The target is an SMI1/KNR4 family protein from Gammaproteobacteria.

Target sequence: MNFTHIEEYFLNKLPKAYREFMLEVGGGHFGDVFLYGVEDLIERNECYETKEYAPGWIAIGDDGGGRAIIISFSDDDPQVFIVDHGVMEPDEAEQVFDCFTSWKASYFSL

Starting nanobody, numbered sequentially along the chain: QVQLVESGGGLVQAEGSLRLSCLVSGDIFGLNLLGWYRQAPGKQREFVARIIGDSRIRYADSVRGRFTISKDNSKKTLYLQMGSLQPEDTAVYYCRLLDFGDYWGQGTQVTVSS

This is the structural model for those sequences.
Amino acid sequence: MNFTHIEEYFLNKLPKAYREFMLEVGGGHFGDVFLYGVEDLIERNECYETKEYAPGWIAIGDDGGGRAIIISFSDDDPQVFIVDHGVMEPDEAEQVFDCFTSWKASYFSL
Amino acid sequence: QVQLVESGGGLVQAEGSLRLSCLVSGDIFGLNLLGWYRQAPGKQREFVARIIGDSRIRYADSVRGRFTISKDNSKKTLYLQMGSLQPEDTAVYYCRLLDFGDYWGQGTQVTVSS
């Protein structure tokens, strides 16, 4: 699994905890959350215009109810947020977990 | 199970109009990212238009000003109004739902004669 093209697109390194999860498991449906596969990350973030509305962040999935799940590139085990697709601004996002590994341990609960 | 079914394709003369529909059915909770794509013979599938949420709309440069995307949430239907059609618009047109998954229709043929 190669993350280079994603990191070049965002000009950032993927958070370590997220990268490790994607290497071990990958995307898919986890309860009420759909996490994007590595091969779809660029296209999904192009669709949401993440680089324009949330620079320094990446959308990694959605809840099917009109909200994207976003994490910041600034931390190896980042806080997990949800935000309305139509907004995509981190200042409007709701924090749902203190870090990605805790969210994973909860089986990606919201 | 999610299913997308396109309709409204056909043969039309250049400068004509067509309206495509895409009915979304099954176990869906949202219509928050919908789009149209097309594939001409011997070419890669390309983006045409998308609607994000209820109001954010984007078009490929090649169709801007001629095509209009819209949806009706109550009918679970995505539309593409195509005007000023040209022979280069000839393609199979696909609808796509990118909400809680990634779902494609089987496509509808649009053929524009000169």

All structures and binding outcomes here are computer predictions rather than measurements.

## Design 1: R96->G

Q: What does R96->G, in the binder's CDR3, do to the starting design?

A: The mutant is expected to be a weaker binder. R96 forms a salt bridge with target E43, which glycine cannot make. No reliable pose emerges, so losing that charge pair is only the likely cause. The start remains the working design.

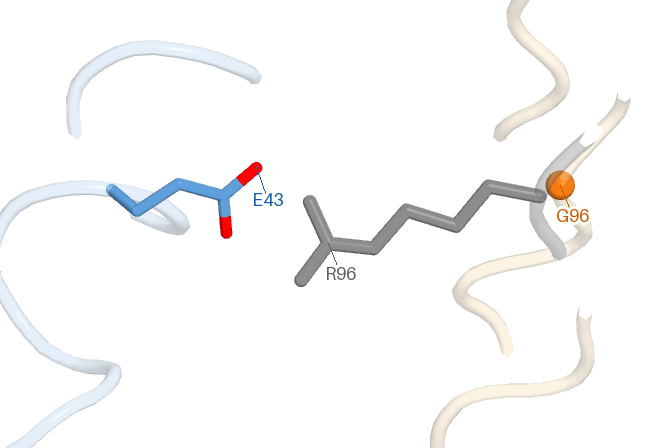
R96->G beside target E43, with the old side chain gray, the new one orange and target residues blue. Each close-up shows one of several predicted models, with close polar atoms joined by dashes; the text goes by what most predictions agree on, which may be fewer bonds.

## Design 2: N32->Q

Q: Does lengthening a CDR1 amide with N32->Q matter?

A: Predicted binding is about the same. Both side chains rest on target G66. Binder L98 gains a backbone hydrogen bond to target Y48, without apparent benefit, and N32 stays.

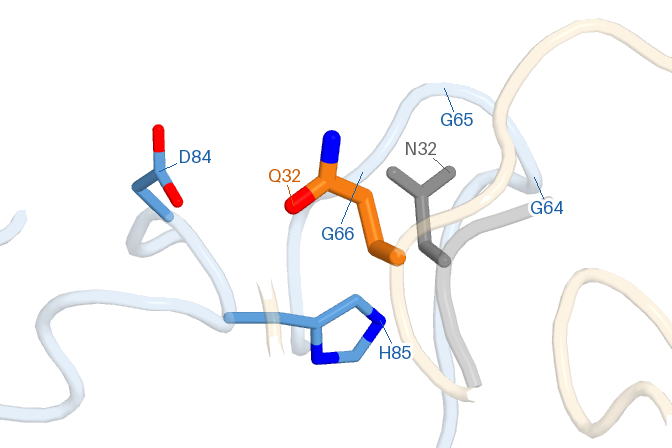
N32->Q near target G64, G65 and G66.

## Design 3: R56->E

Q: What follows from reversing a CDR2 charge with R56->E?

A: A much weaker binder is expected. R56 hydrogen-bonds to the backbone of target Y48, H85 and G86 and forms a salt bridge with E49. The mutant's placement is uncertain, but glutamate cannot donate those bonds and would probably repel E49. We keep R56.

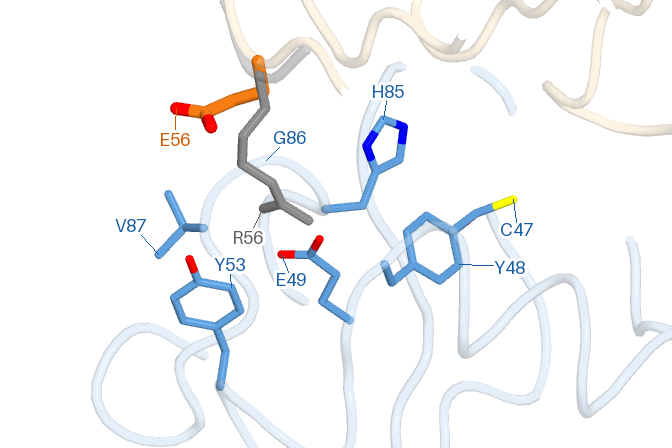
R56->E with target Y48, E49, H85 and G86.

## Design 4: L98->H

Q: How does L98->H fare in CDR3?

A: This design is expected to bind much more weakly and is dropped. L98 lies against the helical target residue R44 and makes a backbone hydrogen bond with it. A polar ring may fit there less well than leucine, though no dependable pose is available to confirm this.

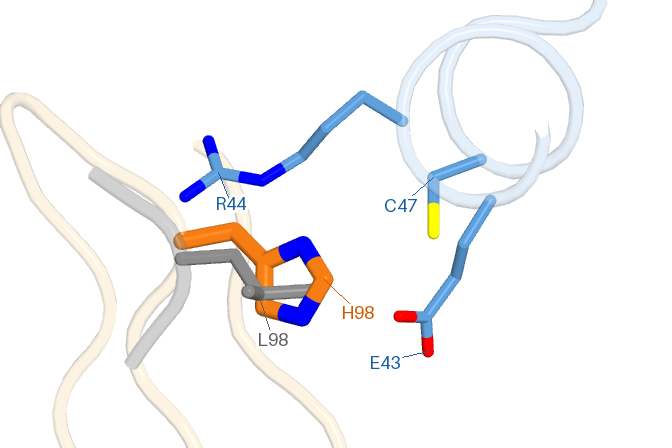
L98->H beside target E43, R44 and C47.

## Design 5: D99->E

Q: What comes of extending a CDR3 acid with D99->E?

A: Binding is expected to be essentially unchanged. D99 sits near the like charge of target D62, whereas glutamate reaches G64 and hydrogen-bonds to the backbone of G65 and G66. The contacts look more favorable, so they do not explain the tie. D99 stays.

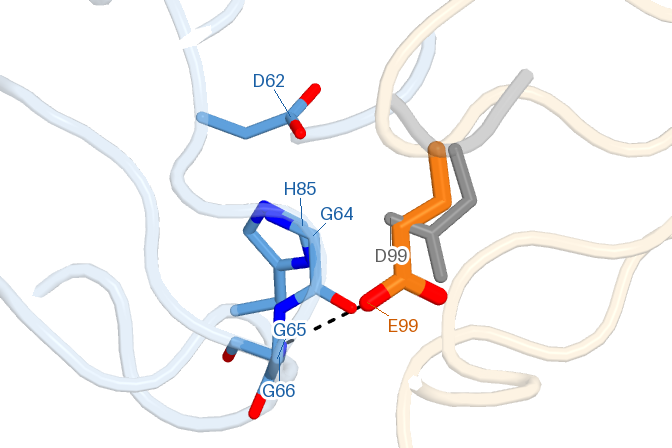
D99->E near target D62, G64, G65 and G66.

## Design 6: L33->M and F100->H

Q: What if L33->M in CDR1 accompanies F100->H in CDR3?

A: The pair is expected to bind about as well as the working design. Methionine, like leucine, covers target C47 and Y48. Histidine retains phenylalanine's backbone hydrogen bonds to target H29 and D62 and its packing on H29, D32, V33 and F34. It gives up D63 and G64 but bonds to the backbone of G31, D32 and V33. Similar shapes seem tolerated together, and neither mutation is kept.

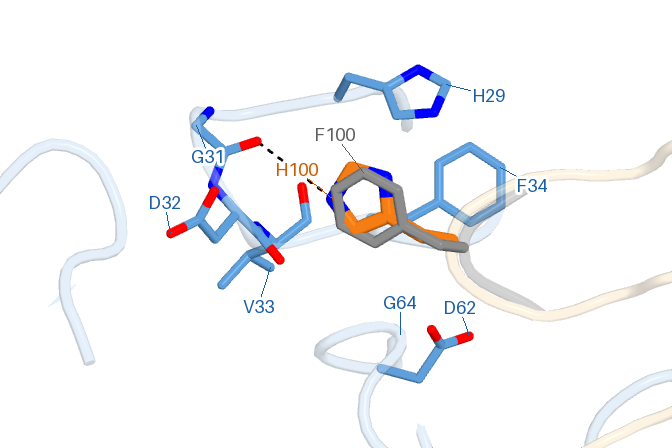
F100->H among target H29, G31, D32, V33, F34 and D62.

## Design 7: L98->R and G101->E

Q: And two charges in CDR3, L98->R with G101->E?

A: We should expect a much weaker binder. Both original residues make backbone hydrogen bonds with target R44, and the mutant has no trustworthy pose. Arginine might repel R44, or glutamate might crowd it, but the effects cannot be separated. Both are discarded.

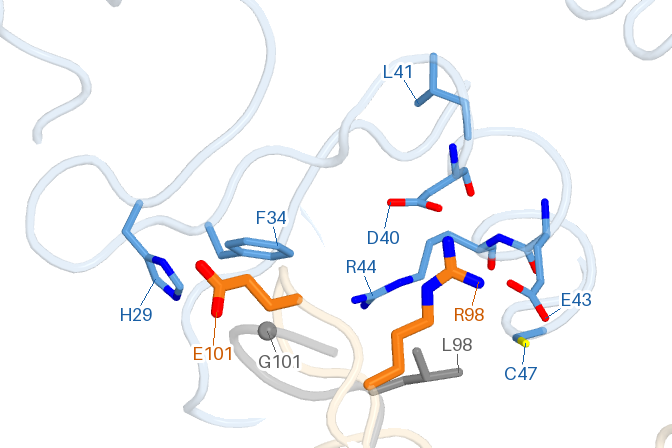
L98->R and G101->E, laid onto the earlier design's pose, near target F34, E43, R44 and C47.

## Design 8: F29->L

Q: What happens when F29->L removes a ring from CDR1?

A: The result is expected to be a stronger binder. Phenylalanine touches target G64, while leucine lies against both G64 and G65. Glycines leave their backbone exposed, and an aliphatic side chain may settle onto it more easily. Binder D102 also no longer sits near the like charge of target D40. This becomes the working design.

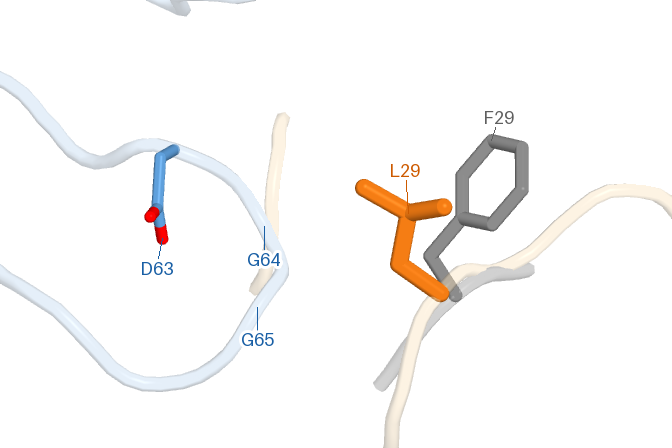
F29->L beside target D63, G64 and G65.

## Design 9: N32->Y

Q: How about adding a ring to CDR1 with N32->Y?

A: A stronger binder is expected, and Y32 is carried forward. Asparagine reaches only target G66, but tyrosine spans G64, G65 and G66. Its broad face probably covers this glycine loop in a way that neither asparagine nor glutamine can.

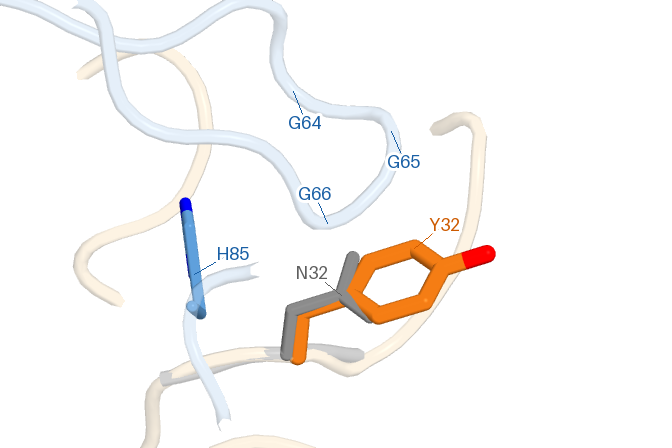
N32->Y with target G64, G65, G66 and H85.

## Design 10: G101->S

Q: What is the effect of a small CDR3 side chain, G101->S?

A: Predicted binding is much weaker. G101's backbone hydrogen bond to target R44 gives way to a glancing contact. Binder L98 also loses its bond to R44, and F100 loses its bond to target H29 and its packing on D32. New salt bridges from CDR2 do not compensate. The loop may need glycine's small size or backbone freedom, so G101 stays.

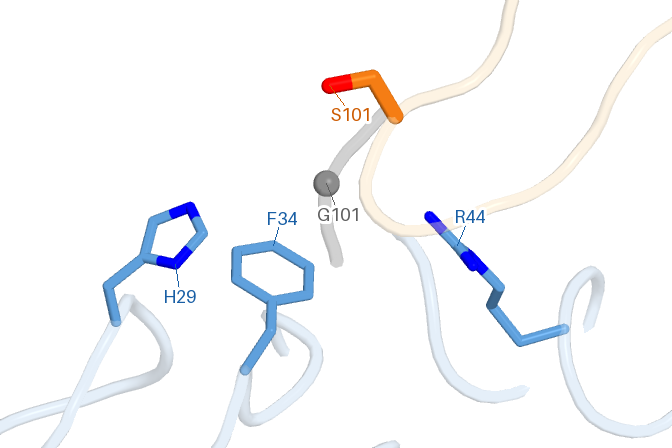
G101->S near target H29, F34 and R44.

## Design 11: D99->A

Q: What does removing a CDR3 charge with D99->A do?

A: It is expected to give a much weaker binder. D99 now only grazes target D62, G64 and H85, and alanine gains a backbone hydrogen bond to R44. Elsewhere, despite new CDR2 contacts, binder L29 leaves target G64 and G65, and binder R58 loses its hydrogen bond to target Y53. Since glutamate is tolerated, an acid here may help position the binder's loops. We retain D99.

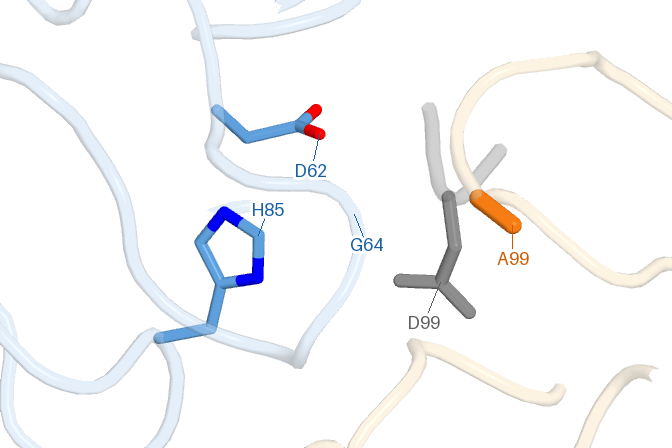
D99->A near target D62, G64 and H85.

## Design 12: L29->Y

Q: Where does L29->Y in CDR1 leave us?

A: With a design expected to be a weaker binder. Leucine contacts target G64 and G65, whereas tyrosine, like the original phenylalanine, contacts only G64. Rings appear to suit this position less well, and L29 remains.

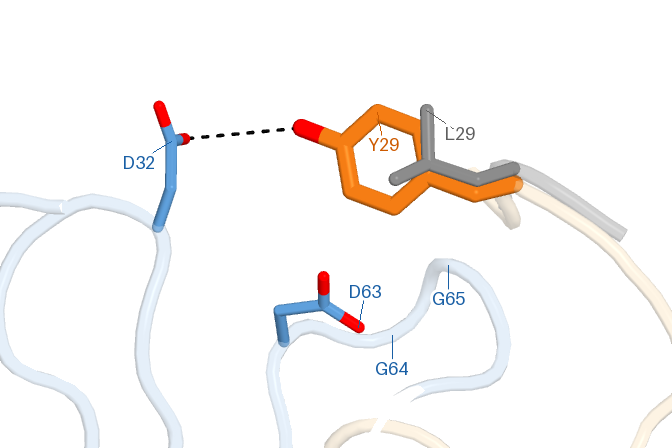
L29->Y beside target D32, D63, G64 and G65.

## Design 13: I52->V

Q: Does trimming one carbon from CDR2 with I52->V make a difference?

A: Yes, the expectation is a much stronger binder. Both residues rest against target H85, so the contacts do not explain the gain. Perhaps the smaller side chain lets CDR2 sit more comfortably. V52 joins the working design.

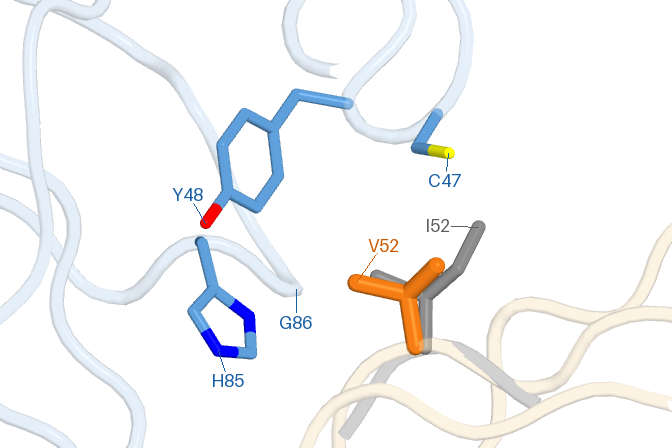
I52->V near target C47, Y48, H85 and G86.

## Design 14: L29->K and S55->G

Q: What about L29->K in CDR1 together with S55->G in CDR2?

A: Together they are expected to make a stronger binder, and both are carried forward. Lysine keeps leucine's packing on target G64 and G65 and adds a hydrogen bond to the backbone of D63. A positive charge plausibly suits this acidic region. Position 55 has no lasting target contact before or after, but glycine could alter the loop, so neither mutation earns sole credit.

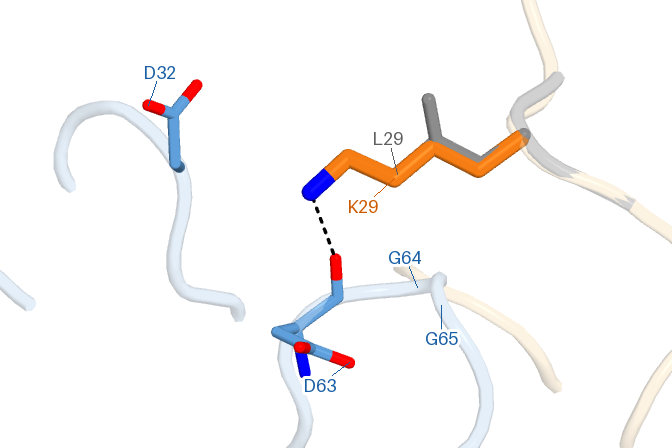
L29->K beside target D32, D63, G64 and G65.

## Design 15: F100->R

Q: How does the binder respond to F100->R in CDR3?

A: It is expected to bind much more weakly. F100 nestles against target H29, D32, V33, F34 and G64, with backbone hydrogen bonds to H29 and D62. The mutant takes a different pose, with arginine on target A105, S106 and Y107. The original site probably favors a flat ring over a long charged chain. F100 stays.

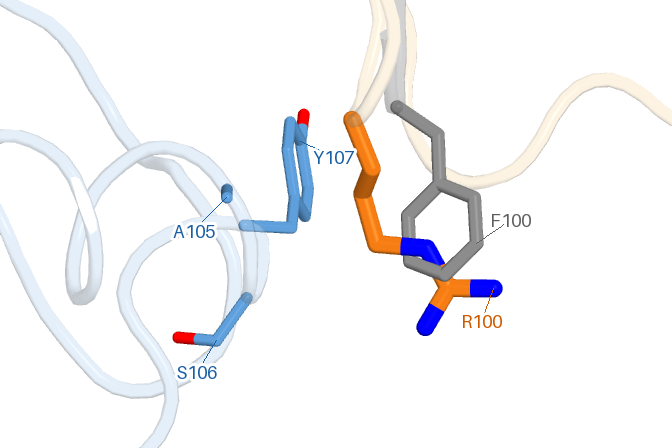
F100->R near target A105, S106 and Y107, with the old binder laid onto the new pose.

## Design 16: G101->L

Q: What does a hydrophobic side chain do in CDR3, with G101->L?

A: A much weaker binder is expected, and the mutation is dropped. G101 makes a backbone hydrogen bond with target R44, while the leucine version cannot be placed with confidence. As with serine, a side chain here probably disturbs the loop's fit.

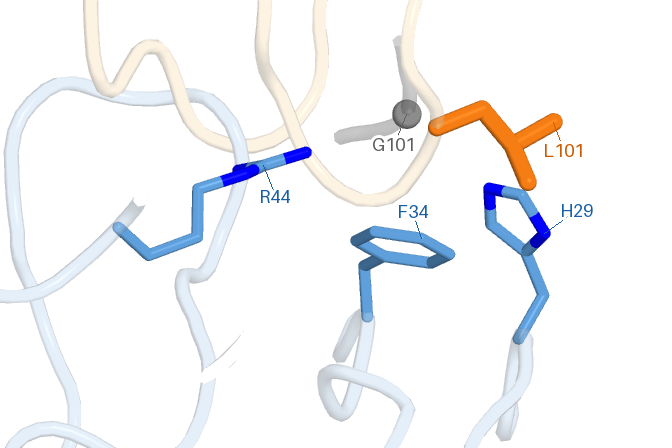
G101->L, laid onto the earlier design's pose, near target H29, F34 and R44.

## What the predictions favor

Design 14 is the best overall, carrying F29->K, N32->Y, I52->V and S55->G. It is expected to be a much stronger binder than the start, with a confidently modelled interface.

Final sequence: QVQLVESGGGLVQAEGSLRLSCLVSGDIKGLYLLGWYRQAPGKQREFVARIVGDGRIRYADSVRGRFTISKDNSKKTLYLQMGSLQPEDTAVYYCRLLDFGDYWGQGTQVTVSS

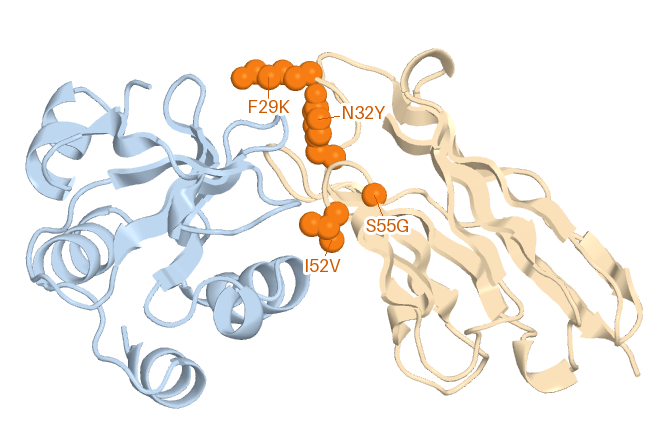
The final complex, with the target pale blue, the binder pale orange and side chains that differ from the start as orange spheres.

In CDR3, the predictions favor R96 paired with target E43, L98 and G101 against target R44, an acid at 99, and a ring at 100 against target H29, D32, V33 and F34.

In CDR2, they favor the small hydrophobic V52 on target H85 and arginine at 56 for bonding to the target backbone. Binder R50 on target C47 and R58 on target E49 and Y53 also contribute contacts, though neither was varied.

In CDR1, they favor covering the target's G64–G66 loop with tyrosine at 32 and a non-aromatic chain at 29, either leucine or lysine, the latter tested only alongside G55. A hydrophobic residue at 33 covers target C47 and Y48.

They disfavor glycine at 96, an acid at 56, histidine at 98, alanine at 99, arginine at 100, rings at 29 and every replacement tried for G101.